# Side-chain requirements for a nanobody against a Myb/SANT-like domain

The target was a Myb/SANT-like DNA-binding domain-containing protein from Glomeromycetes, possibly represented here by a single domain. The binder was a nanobody (VHH) of 125 residues. All structures and binding outcomes below were computed rather than measured.

Target sequence: MVEWTDSQIRILIDERRNRNDEYHNFGRNRIRFWDSIATRINQEHNTSFNGYQCKEKFMNLVRDYNDQIFFAYV

Starting nanobody sequence: QVQLVESGGGSVQAGGSLRLSCAASGSTSSILVMGWFRQAPGKEREGVAALIPFFGVTYYADSVKGRFTVSLDNAKNTVYLQMNSLKPEDTALYYCAAAVKPRGGRFSPESYDYWGQGTQVTVSA

Predicted complex (target, then binder):
């Protein structure tokens, strides 16, 4: 149920990257931003992700990328 | 092989705002991290903000959190630093930097391969 396909991950990354100003303007309620991405993925792929799963997946992808780029995370 | 050109520096009164630009050219697809640094007279160059273009994720030094915002315009290969609520302590020469190889920390100048010439920001009381 929480397995991500490459195309779903691409939507996740592209949405967060392309809507960066919107993400920062949500202020204290950024989970609604992630919910909107989950809705799009669910509609296109007939899945049942929620915003928390999108946030967690994105943060894990970023962490893995940082571990490959930097010897020591600050 | 990457060229960086800063612009948008100037003088403002405390509480004011400025927006810096960093136009990147050359092998821009090789850039892993973009960074903003500043150096005040008599001080060490310090990291201010960083951006990972692939994810659009940004990082900020504690001294500027909530006041400064980094953004990226992919179509123009240009990174912006929006500086709000400026203080006299923000007075410095501001540099844009790009890293194409993994090494060191994101706010360590040694982590970055290419540098712009800098743009001056002066904040008067």
């Amino acid at each position: 149920m929480v397995e991500w396909t490459d195309s779903q991950i691409r939507i996740l990354i592209d949405e967060r990257r392309n809507r960066n100003d919107e993400y920062h303007n949500f202020g204290r309620n950024r989970i609604r931003f992630w919910d909107s991405i989950a809705t799009r993925i669910n509609q296109e792929h007939n899945t049942s992700f929620n915003g928390y799963q999108c946030k967690e997946k994105f943060m894990n992808l970023v962490r893995d990328y940082n571990d490959q780029i930097f010897f020591a995370y600050v | 092989q990457v060229q960086l050109v800063e612009s948008g520096g100037g003088s403002v009164q405390a509480g004011g705002s400025l927006r810096l630009s960093c136009a990147a050219s050359g092998s821009t697809s090789s850039i892993l991290v973009m960074g903003w640094f500043r150096q005040a007279p008599g001080k060490e160059r310090e990291g201010v903000a960083a951006l990972i273009p692939f994810f659009g994720v940004t990082y900020y030094a504690d001294s500027v959190k909530g006041r400064f915002t980094v953004s990226l315009d992919n179509a123009k290969n240009t990174v912006y630093l929006q500086m709000n609520s400026l203080k006299p302590e923000d007075t410095a020469l501001y540099y844009c930097a790009a890293a194409v190889k993994p090494r060191g920390g994101r706010f360590s100048p040694e982590s970055y391969d290419y540098w712009g010439q800098g743009t001056q920001v002066t904040v008067s009381a």

Residues are numbered sequentially along each chain, not by an antibody scheme. The target's site comprised the helical residues I13, R16, R17, N20, F58, L61, V62, Y65, N66, Q68, I69 and F70, along with the loop residue F71.

In the starting model, the nanobody's CDR2 loop covered a hydrophobic patch formed by target I13, F58, L61, V62 and Y65, and hydrogen-bonded to N66. CDR1 and CDR3 rested on target I69 and F70. Each candidate carried substitutions in the nanobody and was compared with the template, the best design up to that point.

## 1. I52Y and F54T

The first candidate combined I52Y and F54T in CDR2, and its predicted binding was weaker. Nanobody I52 had rested against target Y65, and F54 against target I13, but the candidate could not be placed with confidence. Tyrosine may have crowded the interface, or threonine left it underfilled; the effects were not separated. The starting design remained the template.

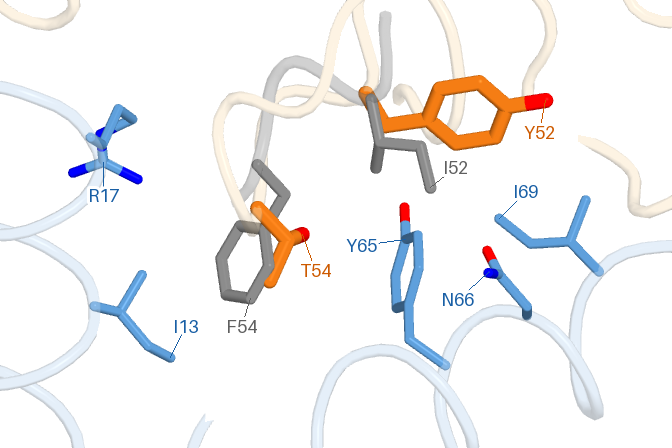
I52Y and F54T near target I13, R17 and Y65, with old side chains in gray, new ones in orange and target residues in blue. In every panel, a dashed line is a polar contact in that particular model; the text counts only contacts that most of the models share.

## 2. L32N and A99Q

With L32N in CDR1 and A99Q in CDR3, predicted binding was stronger. N32 kept the leucine's contact with target I69 and added a hydrogen bond to target Y65. Q99 reached the target backbone at I69, where alanine had made no lasting contact, and nanobody R106 gained a hydrogen bond to target N66. The new amides plausibly satisfied polar groups beside the hydrophobic surface, although this pairing could not apportion the credit. Both entered the template.

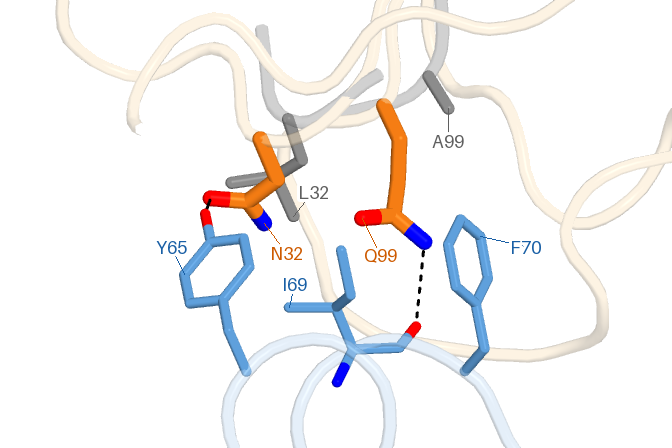
L32N and A99Q beside target Y65, I69 and F70.

## 3. Y59N and R103H

Pairing Y59N in CDR2 with R103H in CDR3 greatly reduced predicted binding. Nanobody Y59 had hydrogen-bonded to target N66, while R103 had made a backbone-to-backbone bond with target I69. No reliable complex emerged. Asparagine may have been too short to replace tyrosine, but either substitution could have been responsible, and neither was kept.

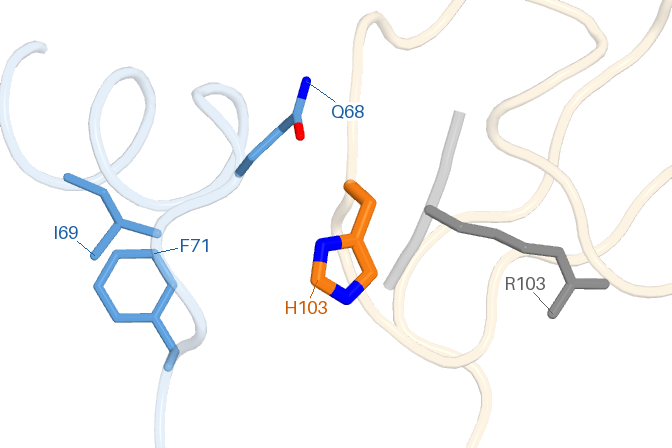
R103H with target Q68, I69 and F71.

## 4. I52L

The CDR2 substitution I52L improved predicted binding. Leucine lay against target Y65, as isoleucine had, and may have fitted the ring better because it branches farther from the backbone. Nanobody N32 lost its hydrogen bond to Y65, suggesting that this bond was dispensable. L52 was carried forward.

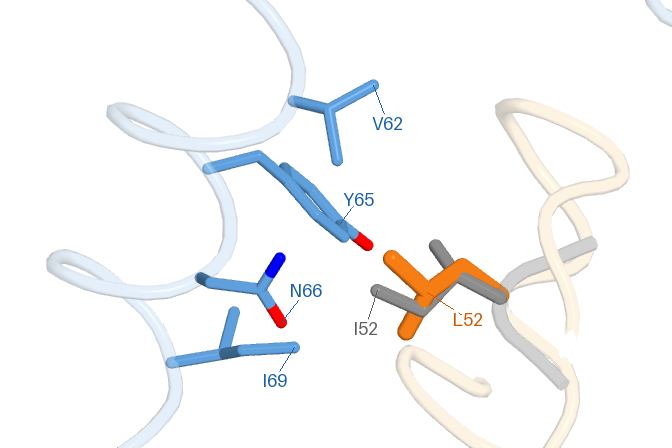
I52L among target V62, Y65, N66 and I69.

## 5. P53F and P102E

P53F in CDR2 and P102E in CDR3 together made predicted binding much weaker. Nanobody P53 had only grazed target R17, whereas P102 had sat against target I69 and F71. The candidate's position was uncertain. Removing both prolines may have loosened the loops, and glutamate would suit those nonpolar neighbours poorly. The template was retained.

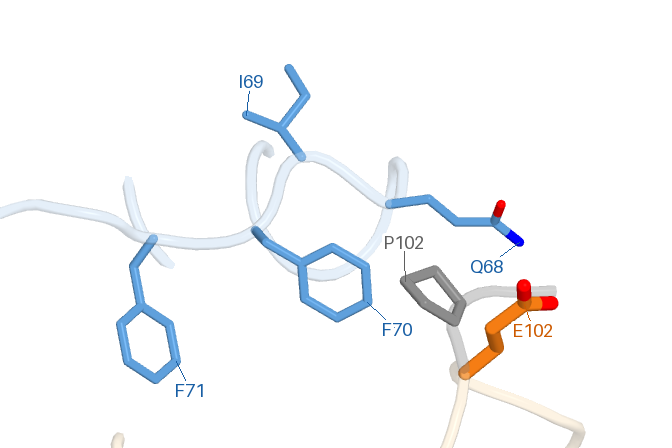
P102E next to target I69, F70 and F71.

## 6. G56T and G105S

Predicted binding fell sharply with G56T in CDR2 and G105S in CDR3. Nanobody G56 had skimmed target R16, R17 and N20, and threonine settled against N20. S105, like the glycine before it, scarcely reached target F70. These contacts did not explain the loss, though one of the loops may have needed glycine's conformational freedom. The pair was discarded.

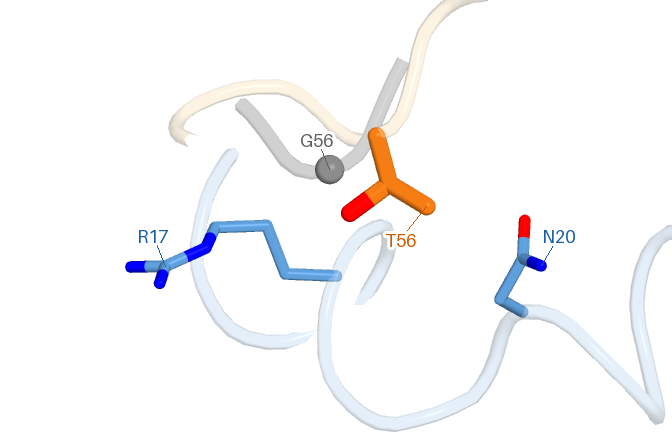
G56T beside target R17 and N20.

## 7. R103F

The single CDR3 substitution R103F left predicted binding far weaker. The template's backbone bond from R103 to target I69 gave way to a model with no dependable placement. Phenylalanine has the same backbone groups, so its ring may have disturbed how the loop presented them. R103 stayed.

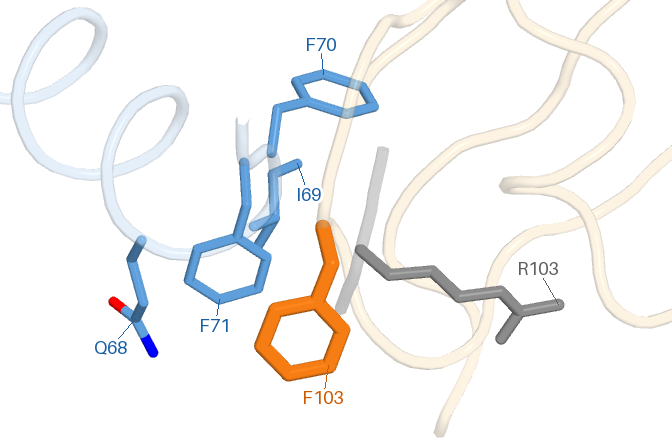
R103F laid onto the earlier design's pose, with target Q68, I69, F70 and F71.

## 8. F55W

Enlarging the CDR2 ring through F55W strongly reduced predicted binding. Tryptophan touched the same target residues as phenylalanine, namely I13, F58, L61, V62 and Y65, and nanobody F54 even gained contact with target R17. The contacts alone thus offered no explanation, but the larger indole may have fitted the patch less well. F55 was retained.

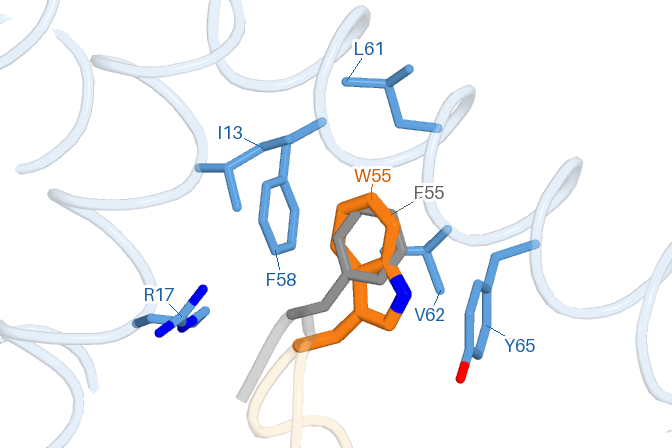
F55W among target I13, F58, L61, V62 and Y65.

## 9. Q99F and R106L

This candidate carried Q99F and R106L in CDR3, and predicted binding was much reduced. F99 only brushed target I69, losing glutamine's hydrogen bond to its backbone. L106 still lay on target F70 but could not reproduce arginine's bond to N66. Nanobody N32 regained its bond to target Y65, which apparently did not compensate for these lost polar contacts. Neither substitution was adopted.

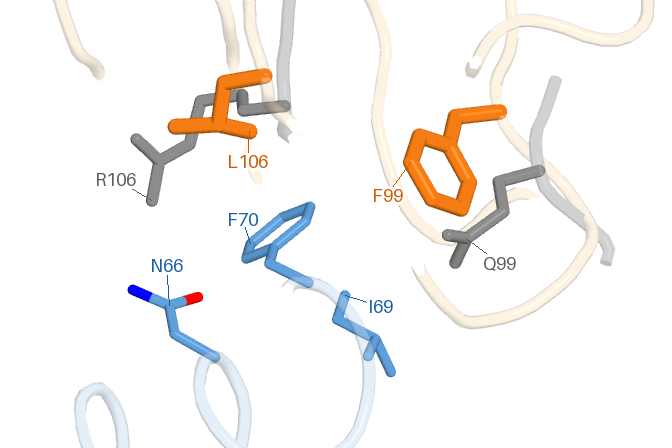
R106L and Q99F with target N66, I69 and F70.

## 10. V57S and G104D

Much weaker predicted binding followed V57S in CDR2 and G104D in CDR3. Nanobody V57 had contacted target F58, and G104 had bonded backbone to backbone with target F71. The candidate lacked a well-defined binding position. Serine offers less nonpolar surface, while aspartate could have hindered the close approach of the backbones; either might account for the result. The template stood.

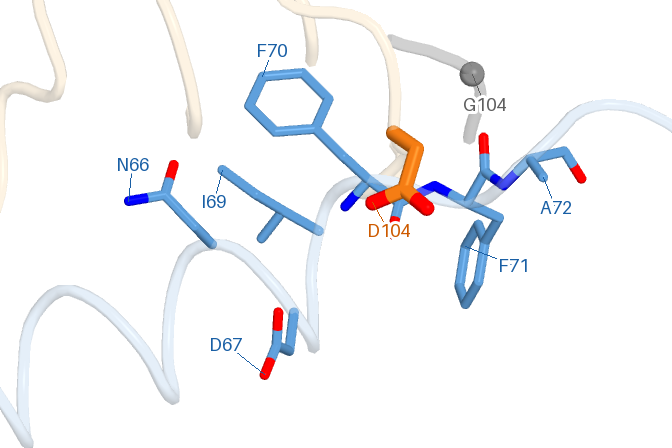
G104D laid onto the earlier design's pose, near target N66, D67, F70 and F71.

## 11. F55L

When F55L was introduced into CDR2, predicted binding was far weaker. Phenylalanine had spanned the target patch of I13, F58, L61, V62 and Y65, but the leucine variant could not be positioned reliably. Taken with F55W, this suggested that the patch required a particular size and shape as well as hydrophobicity. F55 remained.

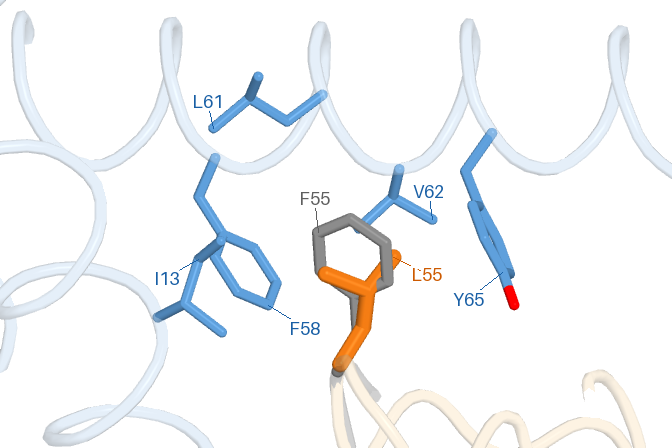
F55L laid onto the earlier design's pose, amid target I13, F58, L61, V62 and Y65.

## 12. Y59E

Y59E, in CDR2, greatly reduced predicted binding. The tyrosine had hydrogen-bonded to target N66, and no trustworthy arrangement was found without it. Glutamate can accept hydrogen bonds but, like the asparagine tried earlier, lacks tyrosine's reach and rigid ring, which may have been what mattered. Y59 was kept.

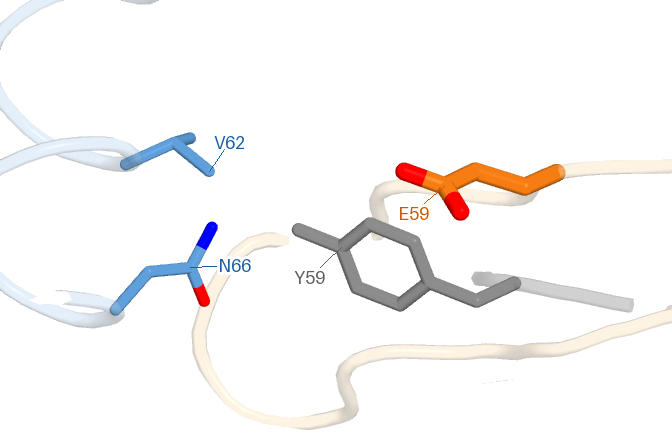
Y59E near target V62 and N66.

## 13. R106N

Predicted binding was much weaker for the CDR3 substitution R106N. Arginine had both bonded to target N66 and lain against target F70, whereas the asparagine variant had no clear placement. Although polar, asparagine was probably too short to serve both roles. The template did not change.

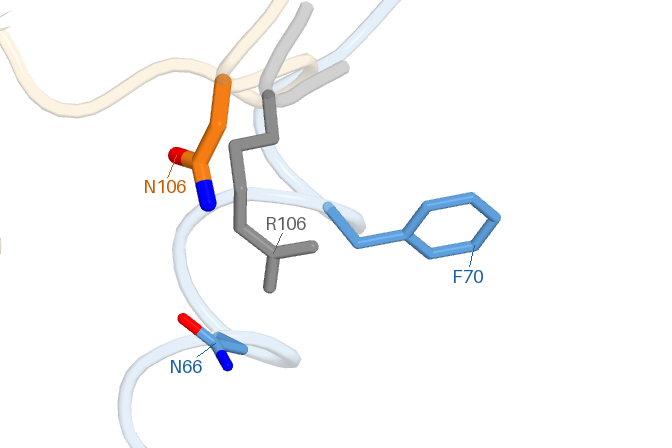
R106N with target N66 and F70.

## 14. F54R

The candidate bearing F54R in CDR2 showed stronger predicted binding. Phenylalanine had contacted target I13 and formed a backbone hydrogen bond to target R17. Arginine preserved that bond but lay against target Y65 instead of I13, and nanobody V33 gained contact with target I69. Arginine's long chain and flat, charged end can pair well with an aromatic ring, which may explain the gain. This candidate became the template.

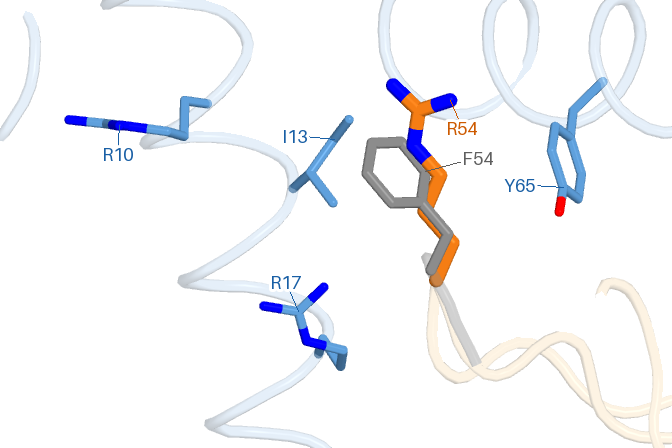
F54R among target R10, I13, R17 and Y65.

## 15. V57R

With V57R in CDR2, predicted binding dropped steeply. Valine had nestled against target F58 and V62, and its replacement left the complex poorly defined. A long, charged side chain presumably suited this nonpolar spot badly. Together with the earlier serine-containing pair, the result pointed to a compact hydrophobic residue, and V57 stayed.

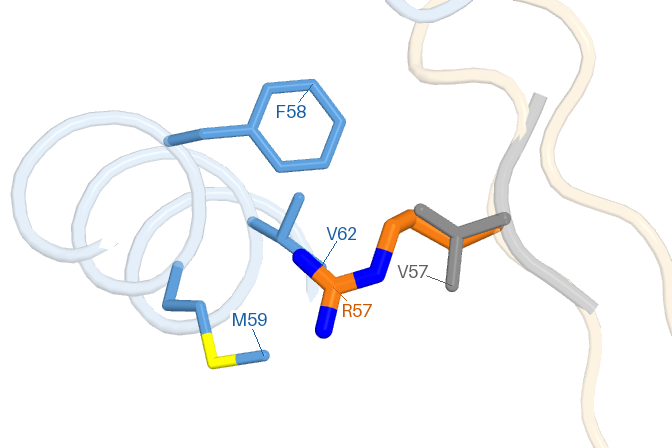
V57R laid onto the earlier design's pose, beside target F58, M59 and V62.

## 16. R103F with R54 present

R103F was tried again on the updated template, and predicted binding was far weaker. The CDR3 phenylalanine lay against target A72 and Y73, while the backbone bond to target I69 disappeared. Nanobody N32 also lost contact with I69, and V33 with both I69 and F70. The ring seemed to draw the binder toward the target's C-terminus at the expense of the CDR1 contacts. It was not adopted.

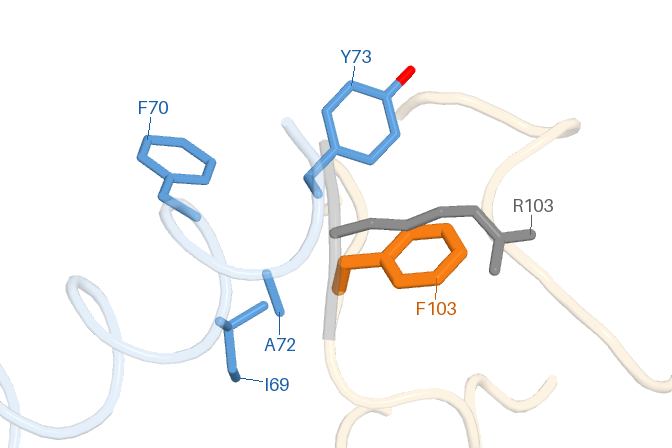
R103F with target I69, F70, A72 and Y73.

## 17. G56L

After G56L in CDR2, predicted binding was essentially unchanged. Leucine rested on target R17 and N20, which glycine had only skimmed, and nanobody P53 gained a backbone hydrogen bond to R17. Added contact at this polar edge seemed to offer little. The tolerance of leucine also suggested that the earlier G56T and G105S loss arose from G105S or from threonine specifically. The template kept G56.

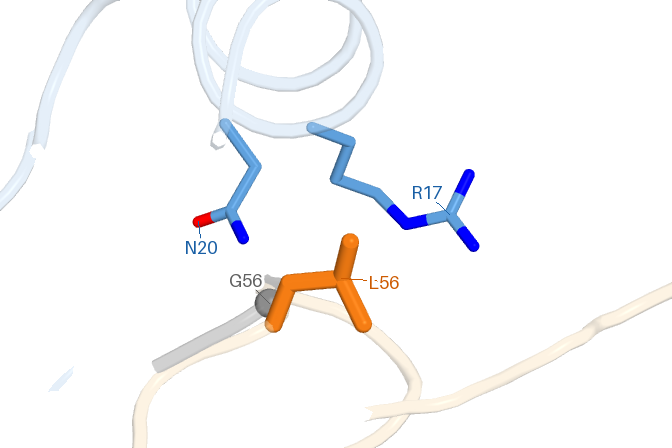
G56L beside target R17 and N20.

## 18. Q99A

The CDR3 reversion Q99A reduced predicted binding. Alanine lost glutamine's hydrogen bond to the target backbone at I69. Nanobody V33 also lost contact with I69, and R103 lost its backbone bond there. New contacts of nanobody N32 with target Y65 and of P102 with target F70 did not make up the difference. This isolated a contribution from Q99, which probably steadied the surrounding interface, and it was retained.

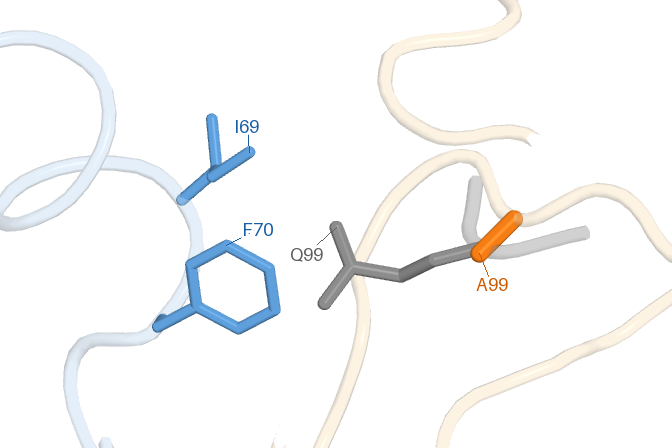
Q99A near target I69 and F70.

## 19. R106E

Reversing a CDR3 charge with R106E made predicted binding much weaker. Arginine had bonded to target N66 and leaned on target F70; the glutamate variant yielded no convincing complex. As with leucine and asparagine, the replacement lacked arginine's combination of length, hydrogen-bond donors and positive charge. R106 remained.

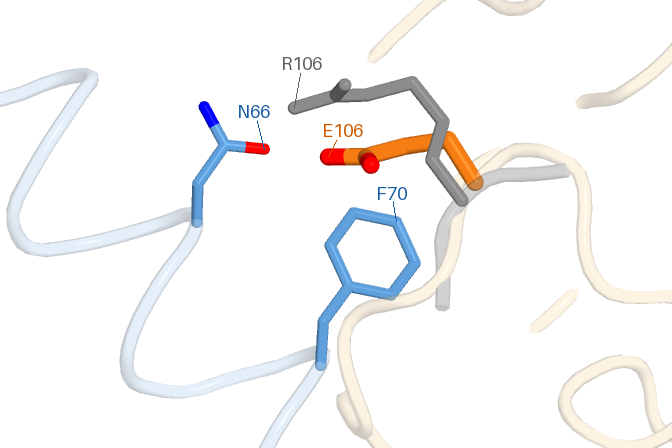
R106E laid onto the earlier design's pose, with target N66 and F70.

## The final design and what the target favored

The best design overall was candidate 14, which carried L32N, I52L, F54R and A99Q. Its predicted binding was far stronger than that of the starting nanobody, although the modelled interface was only moderately confident.

Final nanobody sequence: QVQLVESGGGSVQAGGSLRLSCAASGSTSSINVMGWFRQAPGKEREGVAALLPRFGVTYYADSVKGRFTVSLDNAKNTVYLQMNSLKPEDTALYYCAAQVKPRGGRFSPESYDYWGQGTQVTVSA

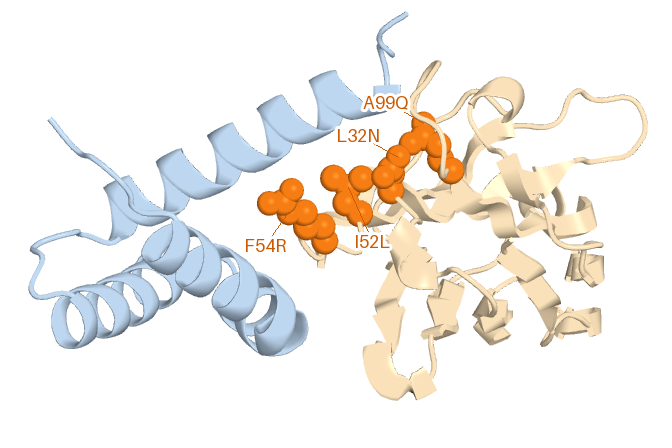
The final complex, with the target in pale blue, the nanobody in pale orange and side chains that differ from the start as orange spheres.

On the target's hydrophobic patch, the predictions favored a close fit from CDR2. They preferred phenylalanine at nanobody position 55, spanning target I13, F58, L61, V62 and Y65, and a compact valine at 57 against target F58 and V62. Leucine at 52 and arginine at 54 suited target Y65.

Around target N66, I69 and F70, they favored polar side chains with sufficient reach: nanobody Y59 to bond with N66, R106 to engage both N66 and F70, and Q99 to meet the I69 backbone. Nanobody N32, V33 and P102 supplied packing around I69, although the benefit of N32 was never isolated. The backbones of nanobody R103 and G104 bonded to those of target I69 and F70 in the final model, arguing for preserving the shape of CDR3.

The predictions disfavored tryptophan or leucine at nanobody position 55, arginine at 57, phenylalanine at 103, and the shorter replacements tried at 59, 99 and 106. Changes to P53, P102, G104 and G105 came only in pairs, so the case against them was less certain. Extra contact, as at position 56, did not by itself improve predicted binding; the models favored side chains that fitted the patch while leaving the hydrogen bonds to target N66 and I69 intact.